# Nanobody variants against a Synechococcus nucleotidyltransferase

The target is a nucleotidyltransferase from an unclassified Synechococcus.

Target sequence: MAMASPPSNSNTVAEIRERKLQRRLADLRDSAERLVVGCPGGSLWLFGSLARGDWDAYSDVDMLAIAATSEDAETLADAVFSHQVADDVLALSTTEWERLRCSQDPYWQAISRDALCLAKG

Starting nanobody, numbered sequentially along the chain: QVQLVETGGGLVQPGGSLRLSCTASGFNFSIKPMTWYRQAPGKQRELVAVILNYRDRTNYTDSVRGRFTISRDNTKNMVYLQMNSLKPEDTAVYYCNVFVSGSWGQGTQVTVSS

Predicted starting complex, target first:
């Protein structure tokens, strides 16, 4: 059975939370796009509670900075950190990214499963 | 070349404490997460604790949460695991690792036995 409700001009906790999430994501995408310009072939990804959608208003921003070499990834991660775009940044070469994606450890699996691409340079 | 050297293991009675140390080299330590794993006889290696790089945020497997504390010293390229309230099921070889690297040290044996 399909139930339809009219849209509401509502301030429910869920509606406020969703609007805040979308604003944070839009801001993060914009910042990530500007940062990857300096790193051709690099990418920036969100992980953790924000990427999963199970965050609260004070959740940390966790990002992956991925590039062909460890040095390039580190440079991109430093840029993310120095511009205060994220609270934590993991720098990964493409080889390290493959290891993380193929890991059998649940902690690493969760990161790769949840990762949401924000920008590619 | 990533090099990892674990020390601090030994024989301890249940309820006791040990502090493990790991010296790391061959990579940019200060921007890499560090981890402790353990492997008990006949079992797969399992993640025990993680410490992230920028704000030293930590995570732990449920069986050690509240008893073990991972920490790092970026000036010495060292990571530590303080183990309190040890139980026989904590008996294992403990390994540190950098993030998801494929490189492992020899580990340090921890034995909790009366």
């Amino acid at each position: 059975m399909a139930m339809a409700s009219p849209p509401s001009n509502s301030n429910t906790v869920a509606e406020i939370r969703e609007r805040k999430l979308q604003r944070r994501l839009a801001d993060l995408r914009d910042s990530a796009e500007r940062l990857v310009v300096g790193c051709p072939g690099g990418s920036l990804w969100l992980f953790g509670s924000l990427a999963r959608g199970d965050w609260d208003a004070y959740s940390d921003v966790d990002m992956l900075a991925i590039a062909a070499t460890s040095e390039d990834a580190e440079t991109l991660a430093d840029a993310v950190f120095s511009h205060q775009v994220a609270d934590d940044v993991l720098a990964l070469s493409t080889t390290e990214w493959e290891r993380l994606r193929c890991s059998q450890d649940p902690y690493w699996q969760a990161i790769s499963r949840d990762a949401l691409c924000l920008a590619k340079g | 070349q990533v090099q990892l050297v674990e020390t601090g293991g030994g024989l301890v009675q249940p309820g006791g404490s040990l502090r493990l140390s790991c010296t790391a080299s061959g990579f940019n330590f200060s921007i890499k997460p560090m981890t402790w794993y353990r492997q008990a006889p006949g079992k797969q290696r399992e993640l025990v604790a993680v410490i992230l790089n920028y704000r030293d945020r930590t995570n732990y497997t449920d069986s050690v949460r509240g008893r073990f504390t991972i920490s790092r010293d970026n000036t010495k390229n060292m990571v530590y695991l303080q183990m309190n309230s040890l139980k026989p099921e904590d008996t294992a070889v403990y390994y540190c690792n950098v993030f998801v690297s494929g490189s492992w040290g020899q580990g340090t044996q921890v034995t909790v036995s009366s």

All structures and outcomes here are computed, by comparing predicted interfaces, and none is measured.

1. Our calculations indicate that K32R with S101G strongly disfavors complex formation relative to the starting design, our first reference. There, Lys32 in CDR1 forms a salt bridge with the target's Glu96 and hydrogen-bonds to the backbone of target Ala91, while Ser101 in CDR3 only grazes target Arg99. The variant has no reliable pose, so we cannot see what either replacement does.

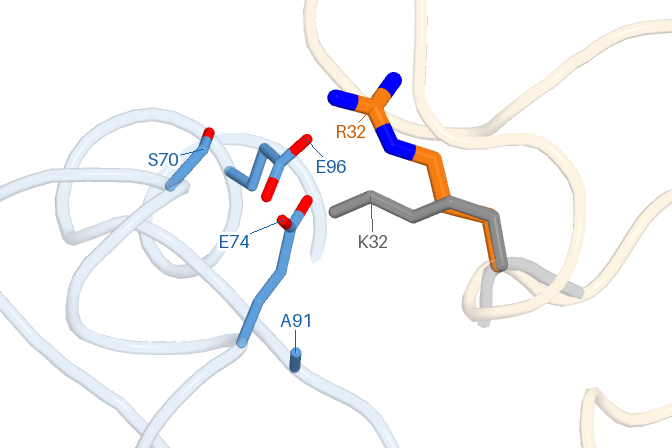
K32R, with the variant laid onto the earlier design's pose near target Ser70, Glu74, Ala91 and Glu96; in close-ups the old side chain is gray, the new one orange and the target's residues blue. Throughout, dashed lines are the polar contacts of just the one model drawn; a bond that most other predictions lack is treated as absent in the text.

2. Predicted affinity for the Y54P, R55L variant drops steeply. In CDR2 of the reference, Tyr54 hydrogen-bonds to the target's Asp78 and lies against its Phe81, Asp88 and Val89, and Arg55 pairs with target Asp60 and Asp87. No convincing complex emerges, plausibly because proline lacks both the hydroxyl and a backbone NH, and leucine offers the carboxylates no charge.

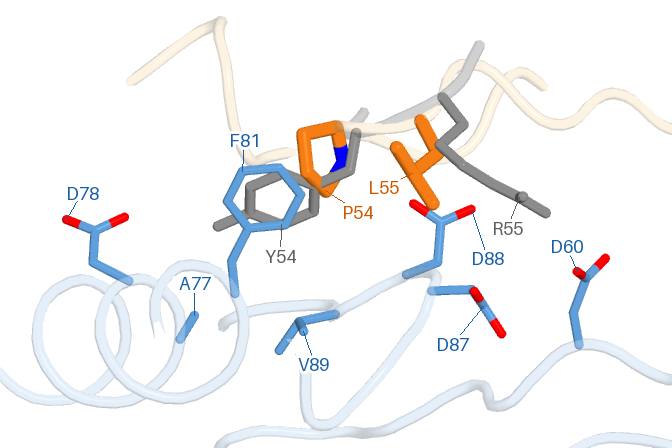
Y54P and R55L, with target Asp60, Asp78, Phe81, Asp87 and Asp88.

3. The K32R variant shows poorer predicted binding. Arginine keeps the salt bridge to the target's Glu96 but loses the hydrogen bond to its Ala91 backbone, and the nanobody's Val100 comes off target Leu100. Positive charge alone seems insufficient here: lysine's compact amino group probably fits where the broad guanidinium does not.

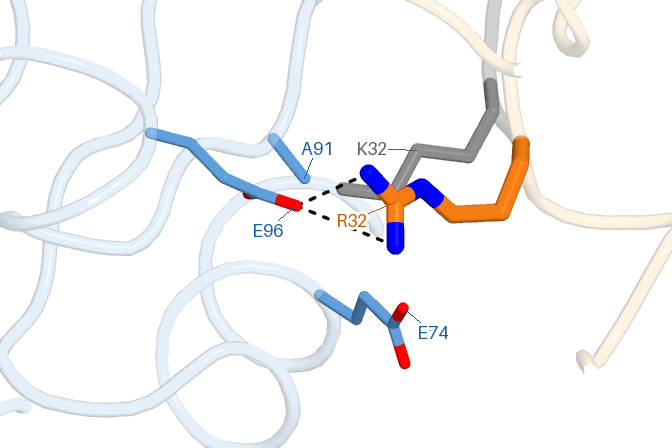
K32R, with target Glu74, Ala91 and Glu96.

4. In silico, the affinity of the N28T, L52G variant falls far below the reference, and its placement is uncertain. Asn28 in CDR1 only brushes the target's Glu74, whereas Leu52 in CDR2 rests on target Asp88. Glycine removes that packing surface and may loosen the loop, though the threonine could also contribute.

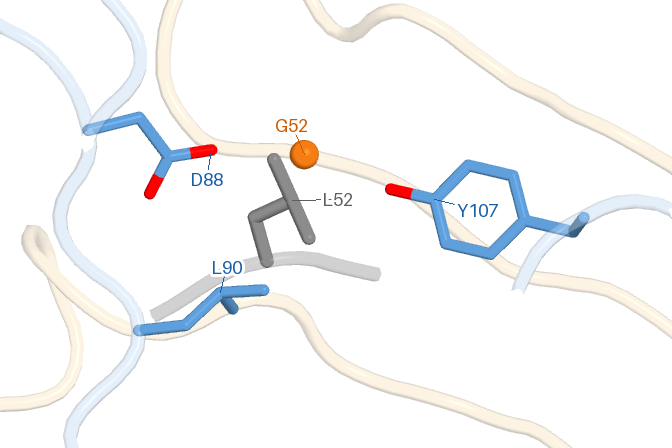
L52G, with target Asp88, Leu90 and Tyr107.

5. The calculations indicate that N28E weighs heavily against complex formation. No dependable pose remains, a large effect for a residue that hardly meets the target. A glutamate beside the target's Glu74 could be repelled by it, but the slight original contact does not fully explain the result.

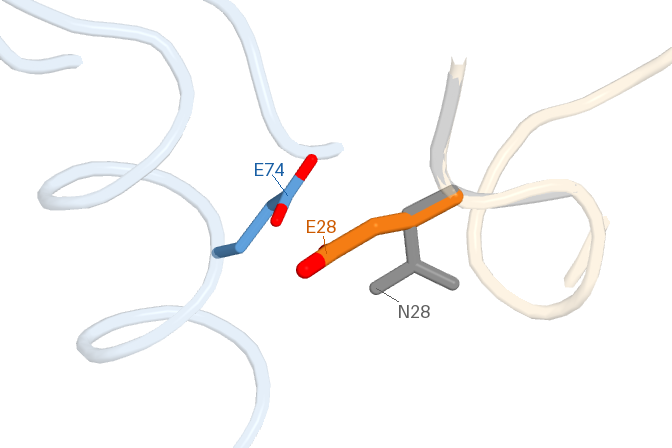
N28E, with the variant laid onto the earlier design's pose beside target Glu74.

6. Predicted affinity for the V50W, G102A variant goes down sharply, with no well-defined complex. Val50 in CDR2 sits against the target's Tyr107 and Trp108, and Gly102 in CDR3 just reaches target Arg99. Tryptophan may be too large for the space beside those rings, although the added methyl at 102 is not tested separately.

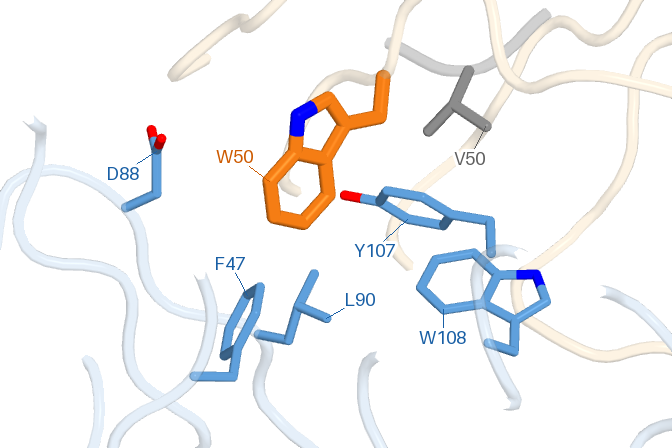
V50W, with target Asp88, Leu90, Tyr107 and Trp108.

7. The L52V, S101I variant shows much poorer predicted binding and cannot be placed with confidence. Valine is shorter than leucine and may not reach the target's Asp88, while isoleucine puts a branched hydrocarbon where serine skimmed target Arg99. Either could be responsible.

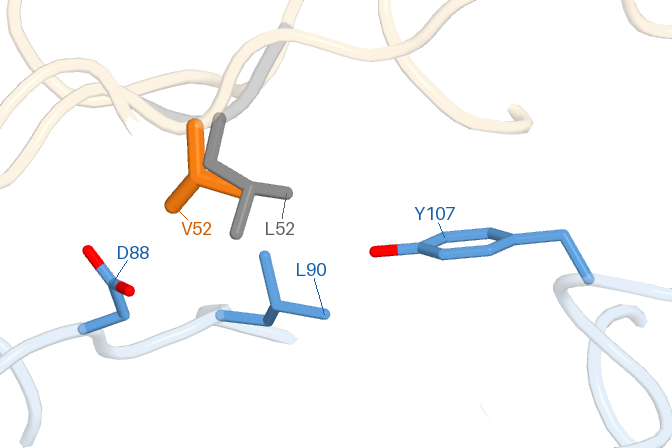
L52V, with target Asp88, Leu90 and Tyr107.

8. In silico, P33E with Y54F leaves affinity far below the reference, without a trustworthy pose. Pro33 in CDR1 lies on the target's Leu90, an unpromising neighbor for a carboxylate. Phenylalanine keeps the ring at 54 but lacks the hydroxyl to bond with target Asp78. Both are plausible costs, and this variant does not separate them.

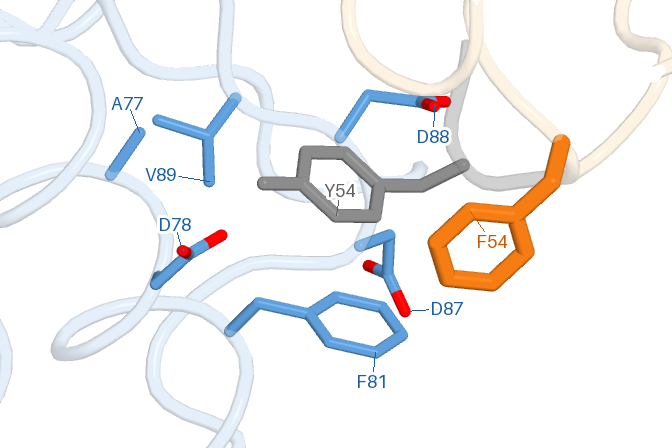
Y54F, with the variant laid onto the earlier design's pose near target Asp78, Phe81, Asp88 and Val89.

9. Our calculations indicate that Y54G with R55E strongly disfavors the complex, and they settle on no pose. Glycine strips away the ring that covered the target's Phe81 and Val89. Glutamate reverses the charge facing target Asp60 and Asp87, presumably turning attraction into repulsion.

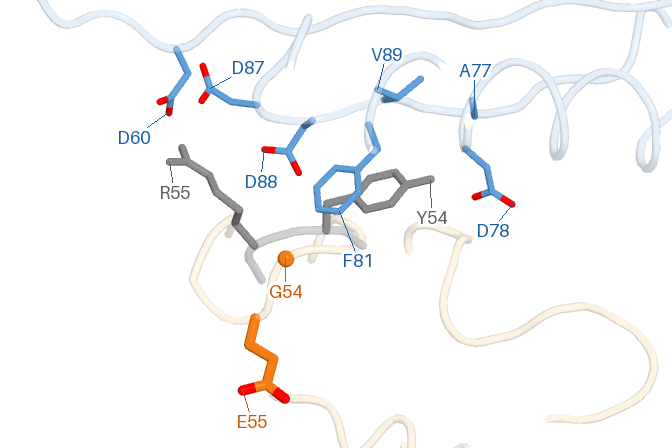
Y54G and R55E, with the variant laid onto the earlier design's pose near target Asp60, Asp78, Phe81 and Asp87.

10. Predicted affinity for the Y54V, F99H variant goes down. Phe99 in CDR3 normally lies among the target's Leu90, Leu92, Leu100 and Trp108, a hydrophobic patch that may suit polar histidine poorly. Valine at 54 has no side-chain donor for target Asp78. The pose is uncertain, so both explanations remain inferences.

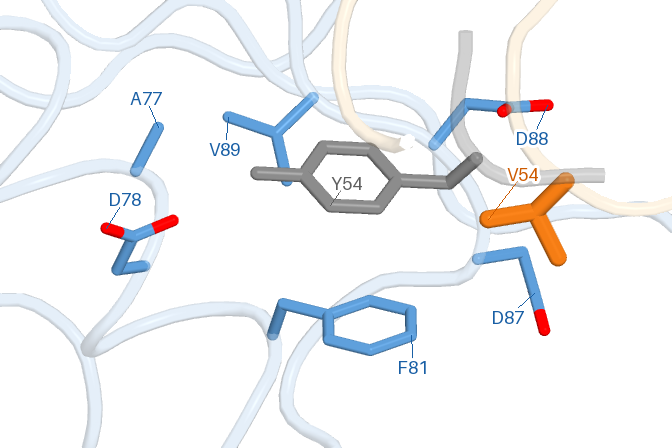
Y54V, with target Asp78, Phe81, Asp88 and Val89.

11. The Y54R variant shows essentially unchanged predicted binding. Arginine gives up tyrosine's contacts with the target's Asp88 and Val89, but forms salt bridges with its Glu74 and Asp78 and packs along its Ala77 and Phe81. The nanobody's Leu52 also reaches target Leu90, and its Arg55 gains target Phe81 and the Asp87 backbone. A long side chain with a hydrogen-bond donor at its tip apparently substitutes for tyrosine, but with no clear gain the reference stays.

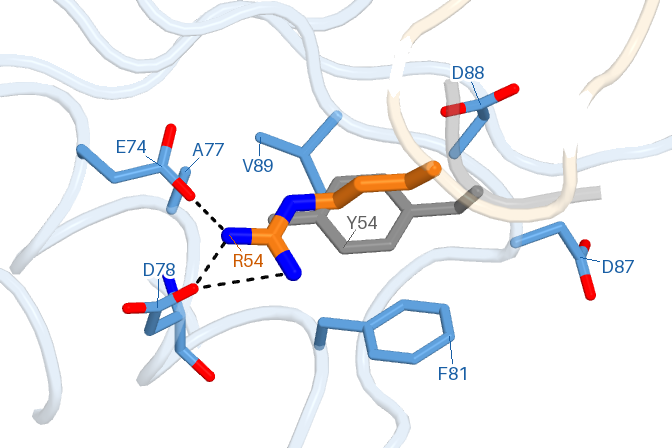
Y54R, with target Glu74, Ala77, Asp78 and Phe81.

12. In silico, the N59D variant's affinity is on par with the reference, which is retained. Aspartate at this CDR2 position rests on the target's Tyr107 just as asparagine does. The two are nearly the same shape, suggesting that this contact is fairly indifferent to the added charge.

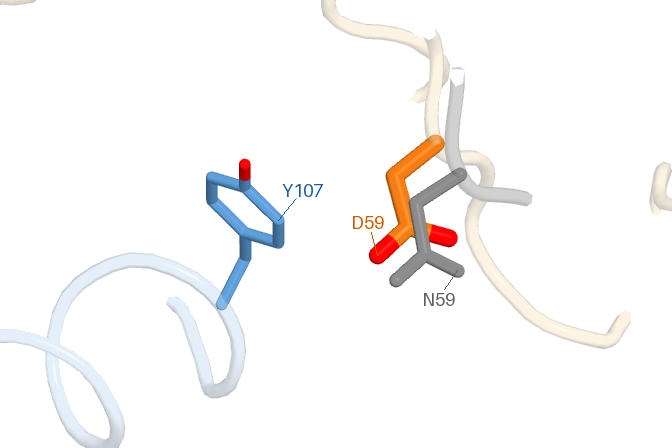
N59D, with target Tyr107.

13. The calculations indicate that V50T with N59S is very unfavorable for complex formation, and no reliable pose is found. Both original residues lie on the target's Tyr107, and Val50 also meets its Trp108. Threonine swaps a methyl for a hydroxyl and serine shortens the side chain, so together they may cover these aromatic rings poorly.

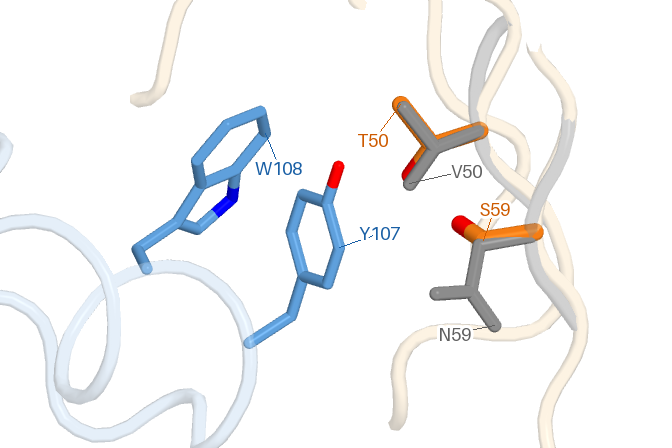
N59S and V50T, with the variant laid onto the earlier design's pose beside target Tyr107 and Trp108.

14. Predicted affinity for the Y54R, V100P variant stays about the same. Arg54 again pairs with the target's Asp78 and lies on its Phe81. In CDR3, Val100 touched target Arg99, Leu100 and Trp108; proline keeps the first, leaves the other two and picks up target Glu96. Framework Tyr37 gains target Asp105, while the nanobody's Arg55 and Phe99 lose target Asp60 and Leu92, respectively. These exchanges seem to balance, and the starting design remains the reference.

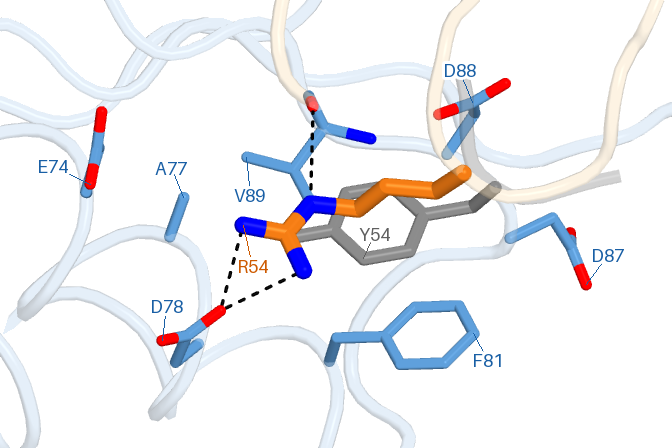
Y54R, with target Glu74, Asp78, Phe81 and Val89.

15. The L52M, N53G variant shows better predicted binding and becomes the reference. Methionine keeps leucine's contact with the target's Asp88 and extends to its Leu90. Glycine forfeits the hydrogen bond from Asn53 to the target's Val89 backbone and makes no lasting contact, yet the neighboring Tyr54 now reaches target Ala77 and the Asp78 backbone. Methionine's reach, glycine's backbone freedom or both may let CDR2 seat more closely.

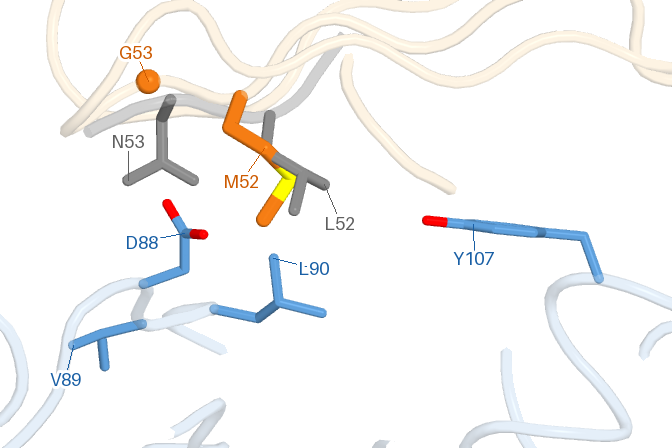
L52M and N53G, with target Asp88, Val89, Leu90 and Tyr107.

16. In silico, affinity with F99V and S101G improves over the new reference, and both replacements are carried forward. Valine holds the target's Leu92 and Trp108 while releasing its Leu90 and Leu100, so an aromatic ring appears dispensable. Gly101 makes a backbone hydrogen bond to target Arg99, which serine scarcely touched. In CDR1, Asn28 settles against target Glu74 as Lys32 loses its packing and salt bridge there. The smaller residues may let CDR3 approach better, but S101G was also part of the much weaker first variant, so any benefit likely depends on context.

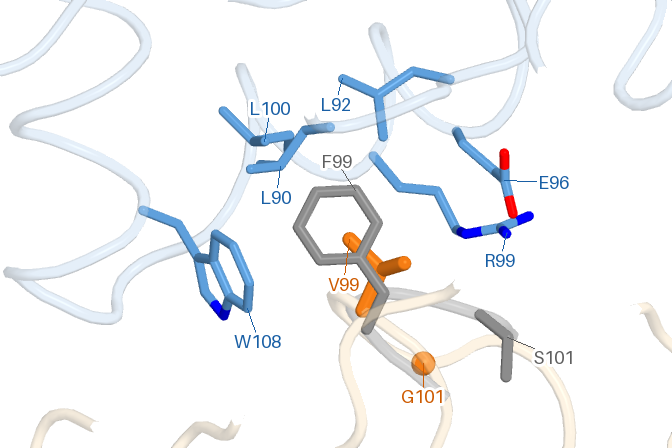
F99V and S101G, with target Leu90, Leu92, Arg99, Leu100 and Trp108.

17. Our calculations indicate that V50L with Y54L strongly disfavors complex formation, leaving no credible pose, so the reference stands. Leucine at 54 cannot make tyrosine's hydrogen bonds to the side chain and backbone of the target's Asp78. At 50 it remains hydrophobic, but its different shape may crowd target Tyr107 and Trp108. We cannot apportion the loss.

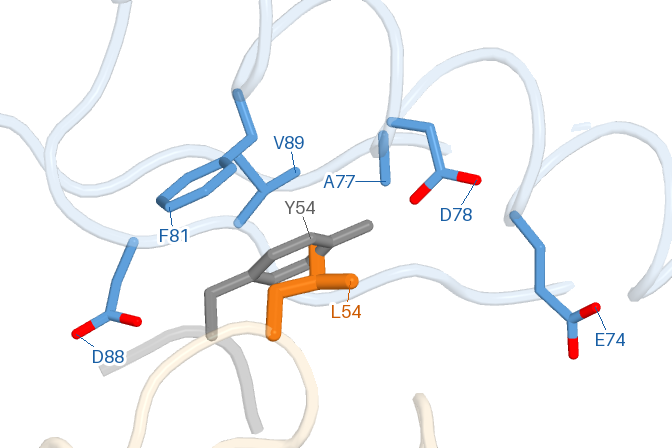
Y54L, with target Ala77, Asp78, Phe81 and Val89.

18. Predicted affinity for the P33A variant goes up, and the replacement is kept. Proline packed on the target's Leu90, which alanine only grazes, while the nanobody's Lys32 returns to target Glu74 and its Asn28 moves off. The contacts do not account for the gain; removing proline's ring may let CDR1 relax.

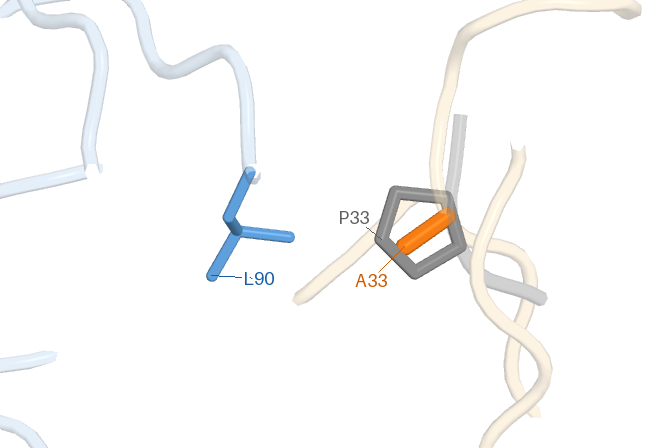
P33A, with target Leu90.

This last variant is the best overall. It carries P33A, L52M, N53G, F99V and S101G, has a confidently modelled interface, and is predicted to bind far better than the starting design.

Final sequence: QVQLVETGGGLVQPGGSLRLSCTASGFNFSIKAMTWYRQAPGKQRELVAVIMGYRDRTNYTDSVRGRFTISRDNTKNMVYLQMNSLKPEDTAVYYCNVVVGGSWGQGTQVTVSS

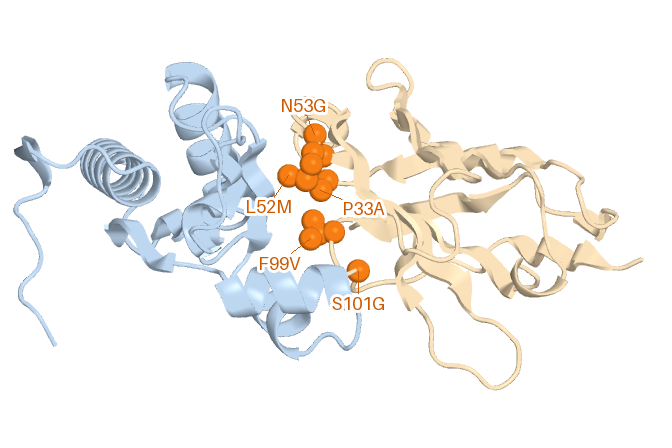
The whole final complex, with the target pale blue, the nanobody pale orange and the side chains that differ from the start as orange spheres.

The predictions favor a binder that meets this target's acidic residues with positive charges and hydrogen-bond donors. The nanobody's Arg55 and Arg57 serve the cluster of target Asp60, Asp62, Asp87 and Asp88. Position 54 appears to need a long side chain that lies on target Phe81 and bonds to target Asp78, as tyrosine and arginine both do. At 32, lysine is preferred to arginine, reaching both target Glu96 and the Ala91 backbone.

On the hydrophobic surface, the predictions favor moderately sized side chains: Val50 on target Tyr107 and Trp108, Met52 on target Asp88 and Leu90, and Val99 and Val100 around target Leu92, Leu100 and Trp108. The nanobody's Thr35, Tyr37 and Leu47, never varied, also engage target Trp108, and its position 59 accepts asparagine or aspartate against target Tyr107. Small residues are favored beside the main contacts, with alanine at 33 and glycine at 53 and 101, though only the alanine is tested alone.

The clearest things to avoid in the nanobody are glutamate at 28 and arginine at 32. Variants that replace Val50, shorten residue 52, remove the donor at 54 or the positive charge at 55, or put glutamate at 33 or histidine at 99 are also predicted to bind worse, but each carries a second replacement, so those cautions are less certain.